User: How can a small protein grip a site that combines a strand's polar backbone, greasy leucines, and arginine and histidine side chains? The target is a thioredoxin family protein from Gemmatimonadota, and the binder is a 64-residue minibinder.

Target sequence: MKLLFFSADWCGVCHAKAPVAREIARAMKLPLEVIGLEEEGGRARAEELRIRTIPTLALVDGARVPFRLVGRLISPENAAHLAALAGYPRRPGAGA

Starting binder: SDVYSAELTDDGTLIVKARRFSKRILRLIREMRIENAIIQLENGRVVKIRGDAIYYGTKEEFEQ

Here is the predicted structure of the unmutated complex.
């Protein structure tokens, strides 16, 4: 389970939100992968996960994407609420 | 949980895909102070939230 941050070098909001994405990953104790749309495979990964805009912070759990948090609304509070809504973090036997 | 996925878009709309609409989902939406939400259920059913109002229908009915 990991967080993906979809970004591009030309994207000012992405630059502003990158440190926020790192803060969210730290708070959730999850690895963070930054995916640049101009990097090899970046656009393909965005299409596969139905990422339509940048920046987007997505929680990925195997083949599932429990939440996507988009644009200027990327914040620790919003990430915590979306995680709770999707039933994350999961506990053994509790979050089924 | 009943929620398959949730997306908070840049315009502040929350889009939820869920097996069923429940009091838990509504409570969390209210805690987030979400003014606009779309809950996509199975069988093409949709719940729309606009402020305090809750509307039940189908995707087709709401896209007109």
């Amino acid at each position: 389970m990991k967080l993906l941050f979809f970004s591009a070098d030309w994207c000012g909001v992405c630059h502003a939100k990158a440190p926020v994405a790192r803060e969210i990953a730290r708070a959730m104790k999850l690895p963070l992968e930054v995916i640049g749309l101009e990097e090899e495979g970046g656009r393909a990964r965005a299409e596969e996960l139905r990422i339509r805009t940048i920046p987007t912070l997505a929680l990925v759990d195997g083949a599932r994407v429990p939440f996507r948090l988009v644009g200027r609304l990327i914040s620790p509070e919003n990430a915590a609420h979306l995680a709770a809504l999707a039933g994350y973090p999961r506990r053994p036997g509790a979050g089924a | 949980s009943d929620v398959y996925s949730a997306e908070l878009t840049d315009d502040g709309t929350l889009i939820v895909k869920a097996r069923r609409f429940s009091k838990r989902i509504l409570r969390l939406i209210r805690e987030m102070r979400i003014e606009n939400a779309i809950i996509q259920l199975e069988n093409g059913r949709v719940v729309k939230i606009r402020g305090d109002a809750i509307y039940y229908g189908t995707k087709e009915e709401f896209e007109q």

Expert: The starting design pairs its first strand with the target, using backbone hydrogen bonds from binder Ala6 and Leu8 to target Pro66, Arg68 and Val70. Its first helix lies against the target helix that carries His81, Leu82, Ala84 and Leu85. All structures and outcomes here are computed predictions, untested by experiment.

User: Call the best design at each point the parent sequence. Binder Ala6 hydrogen-bonds to the backbone of target Pro66 and Arg68. What does A6V do?

Expert: The change is predicted to be neutral, so the parent sequence stands. Valine keeps both bonds and adds packing against target Phe67, Leu82 and Leu85, while binder Leu14 loses its packing on target Leu85. The gain and loss may cancel.

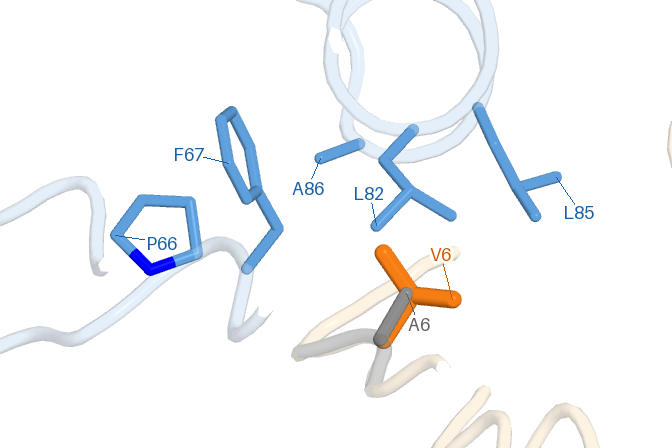
A6V, with the old side chain gray, the new one orange, and target Pro66, Phe67, Leu82, Leu85 and Ala86 blue. Dashes in these pictures mark polar contacts in a single prediction; the discussion ignores those that don't recur across predictions.

User: Next along that strand, binder Glu7 rests against target Arg68 and Val70. How does E7H fare?

Expert: It is computed to be strongly unfavorable. The binder has no reliable placement, so there are no new contacts to interpret. Possibly glutamate's negative charge is needed beside the positive target Arg68.

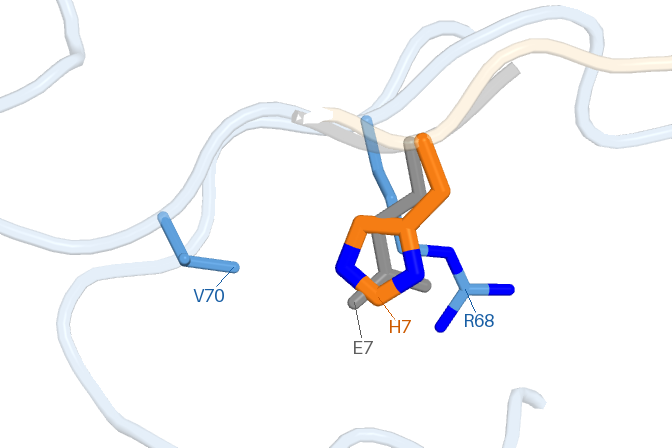
E7H beside target Arg68 and Val70.

User: In the binder's first helix, Leu28 contacts target Ala84 and Leu85. What about L28K?

Expert: This is expected to enhance affinity greatly, and the design becomes the parent sequence. Lysine hydrogen-bonds to target His81 and lies against both it and Leu85, though binder Leu14 loses its packing on the latter. Lysine probably suits this mixed surface because its hydrocarbon stem covers the leucine while its polar tip reaches the histidine.

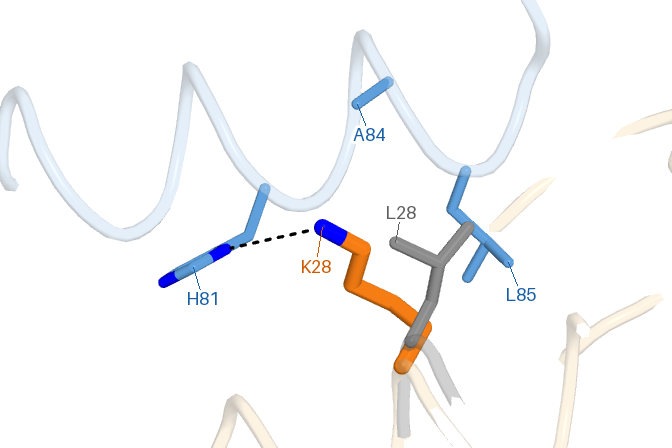
L28K with target His81, Ala84 and Leu85.

User: Binder Thr9, in the first strand, only grazes target Val70 and Leu73. What happens with T9A?

Expert: That is predicted to be neutral and is not kept. Alanine brushes the same residues, suggesting that threonine's hydroxyl and branching contribute little here.

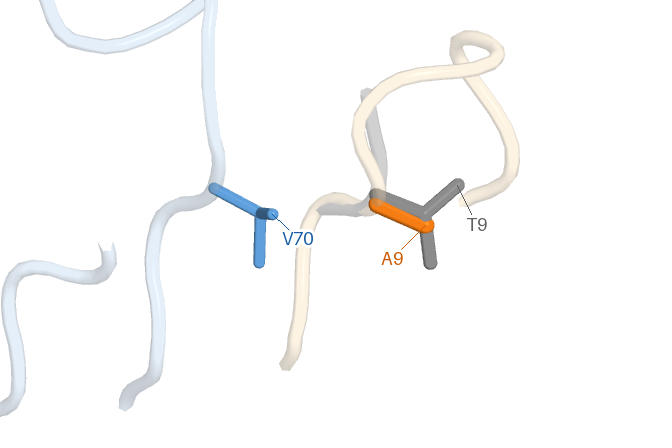
T9A near target Val70.

User: Glu31, in the binder's first helix, leans on target His81. And E31T?

Expert: The change is predicted to be deleterious. Threonine hardly reaches the histidine, so glutamate's length, and perhaps its charge, seems useful there.

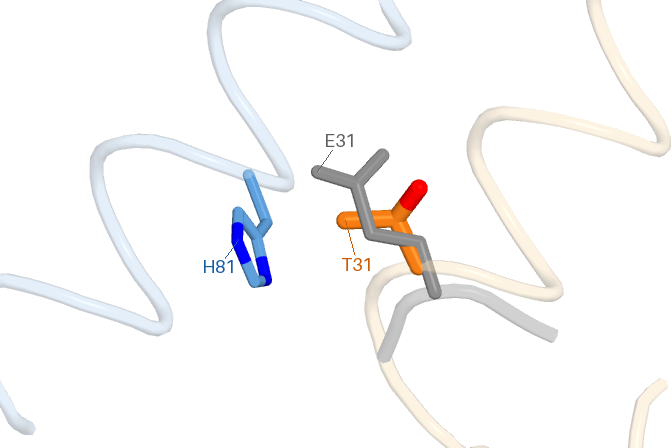
E31T beside target His81.

User: Binder Ser5 sits against target Pro66 from the first strand. What follows from S5G?

Expert: It is expected to reduce affinity. Glycine only skims target Val65 and Pro66, and binder Leu8 loses contact with target Leu82. With no side chain and greater backbone freedom, glycine may loosen the paired strand.

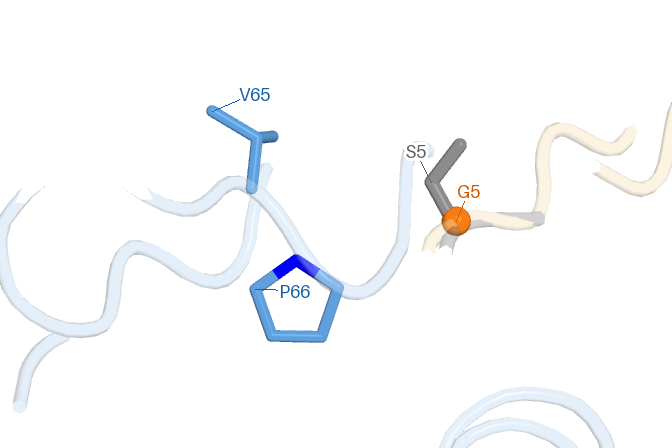
S5G with target Val65 and Pro66.

User: In the parent sequence, binder Glu7 lies against target Arg68. How about E7P?

Expert: Proline is predicted to be highly deleterious, and no dependable bound arrangement emerges. Its ring restricts the backbone and removes an amide hydrogen, which could distort the strand. Like histidine, it also removes the negative charge, a possible shared cause.

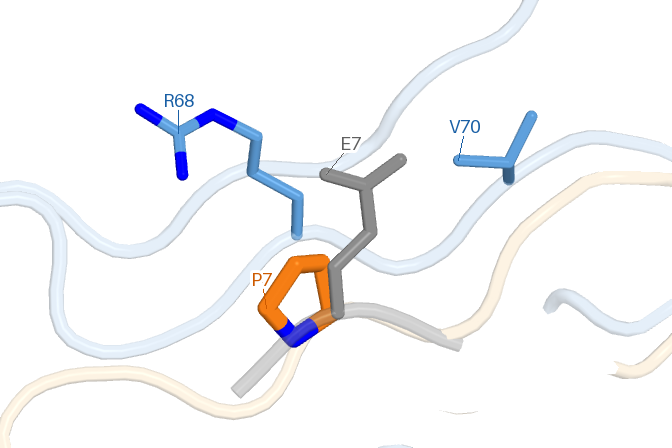
E7P laid onto the earlier design's pose, with target Arg68 and Val70.

User: Back at binder Ala6, paired with target Pro66 and Arg68, what does A6F give?

Expert: The design is computed to be very unfavorable, and its position on the target is uncertain. Since valine is tolerated, the likely difficulty is that an aromatic ring needs more room than the pairing allows.

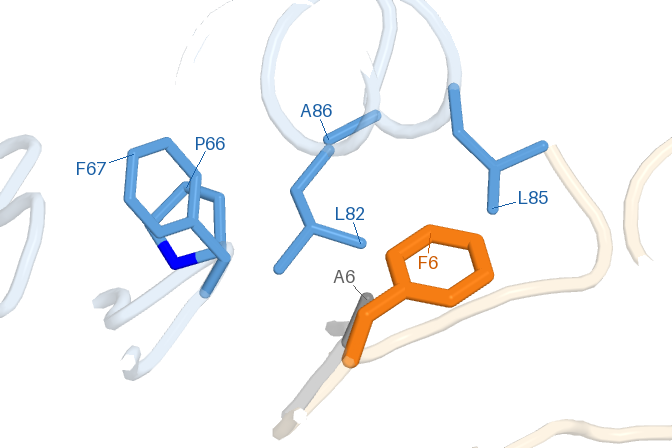
A6F among target Pro66, Phe67, Leu82, Leu85 and Ala86.

User: Val3, in the binder's opening loop, nestles against target Leu85 and Ala86. What is the effect of V3M?

Expert: Affinity is expected to fall sharply. Methionine makes no consistent contact with the target. Compact, branched valine may fit against the end of the target helix in a way that a long, flexible chain cannot.

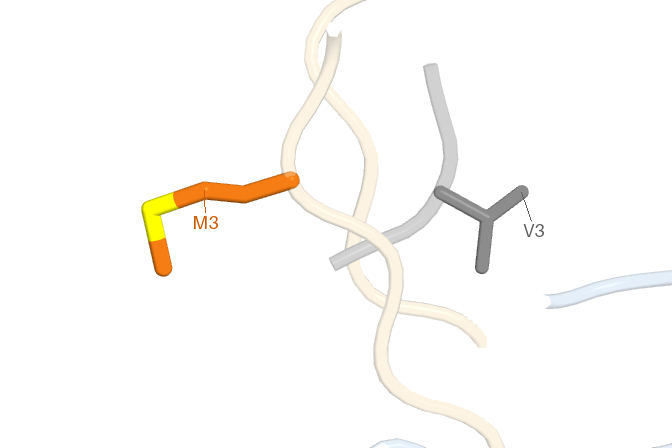
V3M with the old binder laid onto the new pose and no target residue near enough to draw.

User: At the binder's tip, Ser1 now lightly touches target Leu85, Ala86 and Gly87. What about S1T?

Expert: It is predicted to be neutral, and serine stays. Threonine settles against target Gly87, but a contact at a presumably mobile chain end may be worth little.

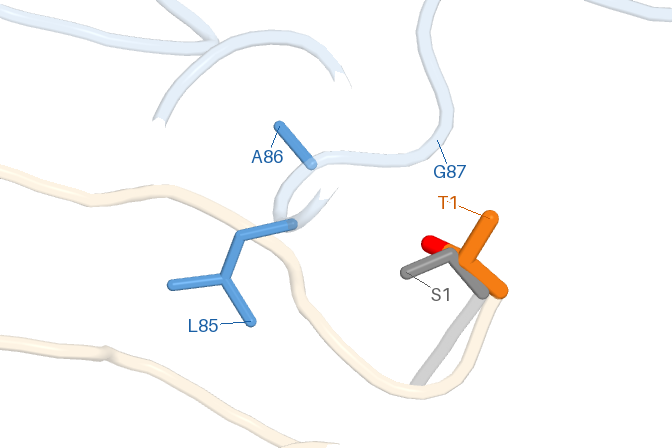
S1T near target Leu85, Ala86 and Gly87.

User: Suppose binder Ala6, with its backbone bonds to target Pro66 and Arg68, takes the change A6K.

Expert: That is predicted to be severely deleterious, leaving no trustworthy model of the complex. Lysine would probably push a long, charged chain toward the hydrophobic residues that valine touches. Together with phenylalanine, it suggests that only small side chains fit.

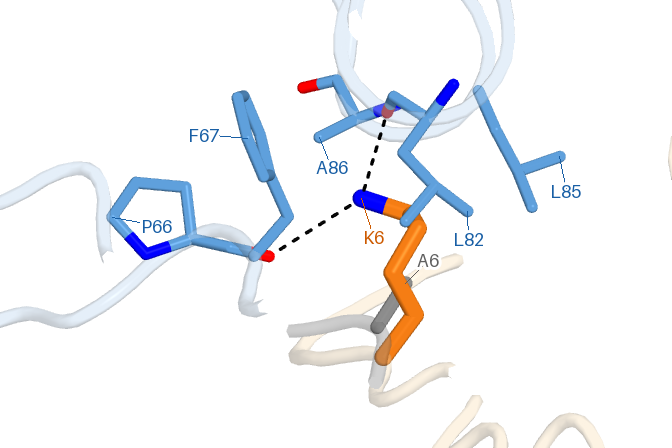
A6K among target Pro66, Phe67, Leu82, Leu85 and Ala86.

User: Binder Lys28 hydrogen-bonds to target His81 and packs against it and Leu85. How does K28D compare?

Expert: Aspartate is computed to be unfavorable. It still touches target Leu85 but gives up His81. Binder Leu14 regains packing on target Leu85, while binder Arg24 loses its hydrogen bond to that residue's backbone. Like the original leucine, aspartate may be too short to engage the histidine, and the reversed charge could also matter.

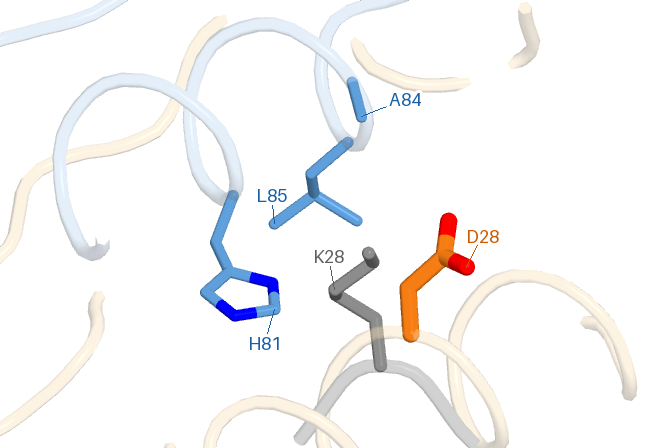
K28D with target His81, Ala84 and Leu85.

User: Leu14, in the binder's second strand, makes only glancing contact with target Leu82 and Leu85. What does L14F do?

Expert: It is expected to reduce affinity substantially. Phenylalanine presses on both leucines, and binder Arg24 gains packing on target Leu85, but binder Leu8 loses target Leu82. The ring may gain its contacts by displacing a more valuable neighbor.

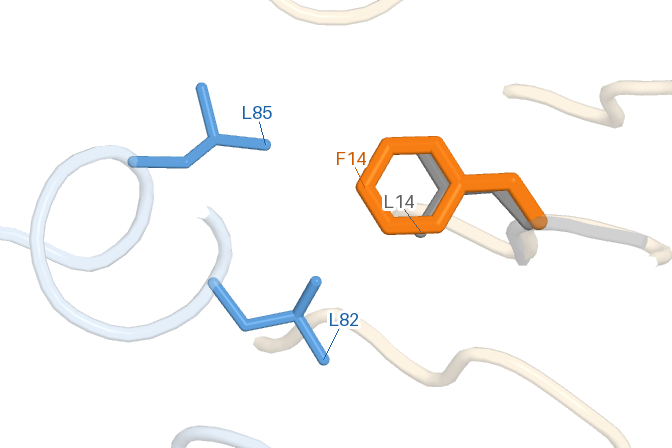
L14F beside target Leu82 and Leu85.

User: Ala53, in the binder's fifth strand, has no lasting contact with the target. And A53R?

Expert: This change is predicted to be beneficial, and it joins L28K in the parent sequence. Arginine makes no lasting target contact either, so the contacts do not explain the gain.

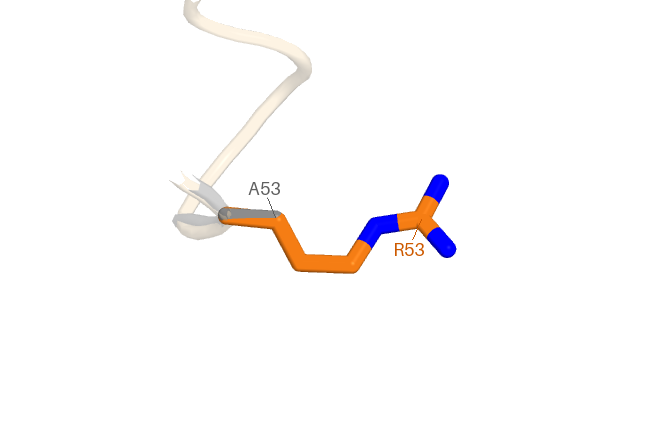
A53R, with no target residue near enough to draw.

User: Binder Leu14 still just brushes target Leu82 and Leu85. What happens with L14I?

Expert: Isoleucine is computed to be strongly unfavorable. It packs against target Leu82, while binder Glu31 loses target His81. Both replacements at this position add contact locally and lose it elsewhere, so leucine's shape may help to keep the binder's strands and helix aligned.

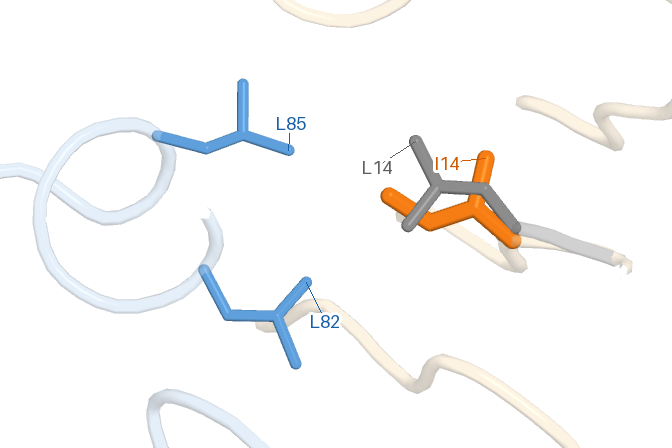
L14I beside target Leu82 and Leu85.

User: Binder Asp10, in a loop, rests on target Gly71 and holds target Arg72 through a salt bridge and hydrogen bonds involving the backbone. What about D10E?

Expert: The design is predicted to be markedly deleterious. Glutamate keeps the glycine contact and the hydrogen bond from its own backbone, but loses the salt bridge and the bond to the arginine's backbone. Since the charge is unchanged, the extra methylene probably carries the carboxylate out of position.

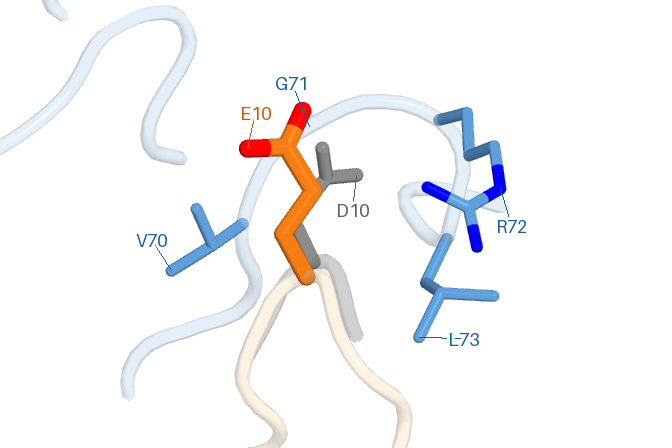
D10E with target Val70, Gly71, Arg72 and Leu73.

User: Val16, in the binder's second strand, scarcely meets target Leu85. How does V16W turn out?

Expert: A large reduction in affinity is expected, and the binder cannot be placed with confidence. Tryptophan may be too bulky for the binder's own core or for the gap beside the target helix.

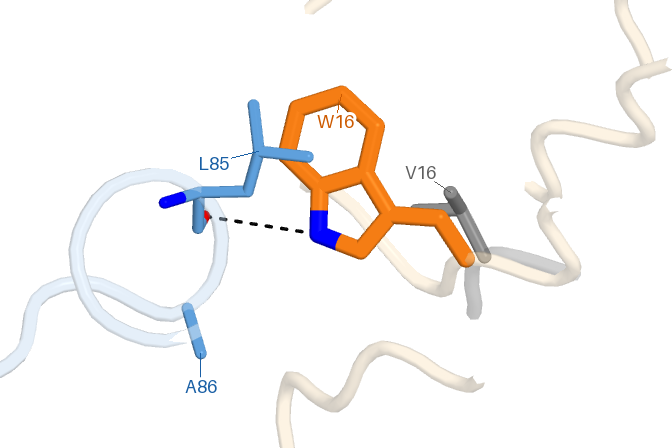
V16W near target Leu85 and Ala86.

User: Binder Leu8 pairs with the backbone of target Arg68 and Val70, and its side chain sits among target Leu69, Leu73, Asn78 and Leu82. What does L8M bring?

Expert: It is computed to be highly unfavorable. Methionine keeps all those partners, so its own contacts do not explain the drop. Elsewhere, binder Leu14 gains packing on target Leu85 and binder Glu31 loses target His81. Branched leucine may fill this mostly hydrophobic pocket more snugly, with less flexibility to give up.

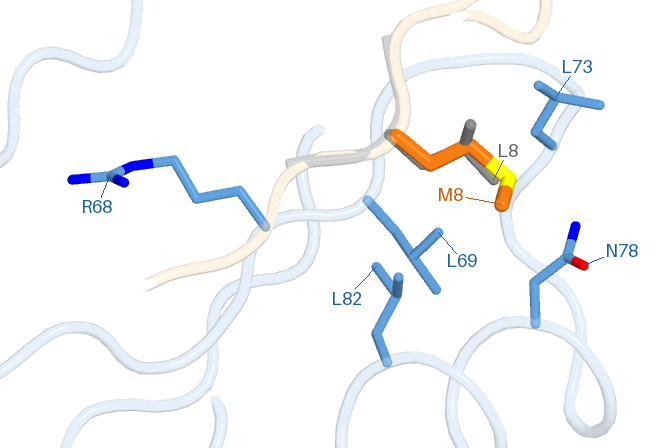
L8M among target Arg68, Leu69, Leu73, Asn78 and Leu82.

User: Ile25, in the binder's first helix, now has only marginal contact with target Leu85. What about I25G?

Expert: Glycine is predicted to be strongly deleterious. Its contact remains marginal and binder Ile29 gains packing on target Leu85, but binder Arg24 loses its bond to that leucine's backbone and binder Glu31 leaves target His81. Glycine tends to weaken helices, so this one may loosen or shift.

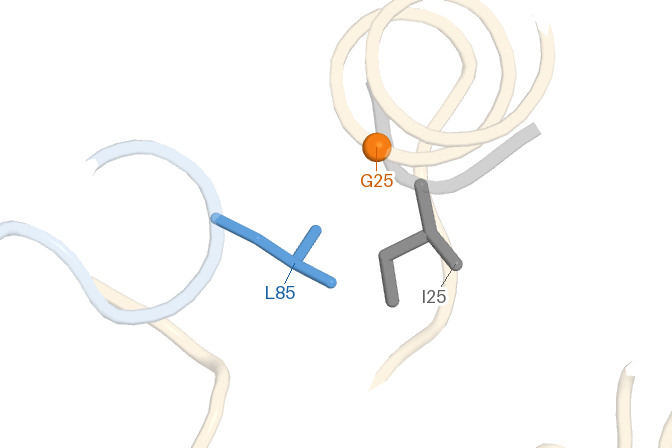
I25G near target Leu85.

User: Which design is best overall?

Expert: The one carrying L28K and A53R is computed to be far more favorable than the start, and its interface is predicted with confidence.

Final binder: SDVYSAELTDDGTLIVKARRFSKRILRKIREMRIENAIIQLENGRVVKIRGDRIYYGTKEEFEQ

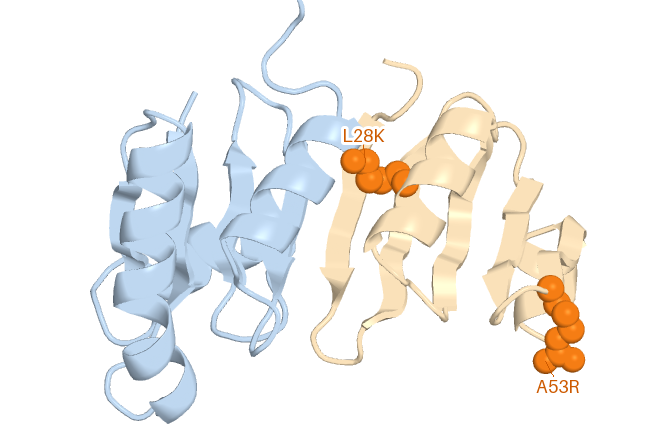
The whole final complex, with the target pale blue, the binder pale orange, and the side chains changed by L28K and A53R as orange spheres.

User: So what does this target want from a binder?

Expert: The predictions favor a strand that pairs with target Pro66, Arg68 and Val70 through binder positions 6 and 8. Position 6 suits a small side chain, alanine or valine, and position 8 suits leucine in the hydrophobic pocket. Around them, the favored binder residues are compact Val3, Ser5 over glycine, Glu7 beside target Arg68, and Asp10, whose short acidic chain forms the salt bridge with target Arg72.

Against the target helix, they favor long side chains with polar ends. Binder Lys28 spans target His81 and Leu85, although its hydrogen bond to the histidine is absent from the final model. Binder Glu31 also meets that histidine, alongside the nonpolar Met32, and binder Arg24 bonds to the backbone of target Ala84 and Leu85. Arginine is preferred at binder position 53 for no evident reason, while positions 1 and 9 tolerate the small changes tried.

The predictions argue against bulky or long side chains at binder position 6, proline or glycine in the pairing strand, and even the conservative swaps L8M and D10E. They also favor keeping binder Leu14, Val16 and Ile25, which hardly touch the target but probably support the residues that do.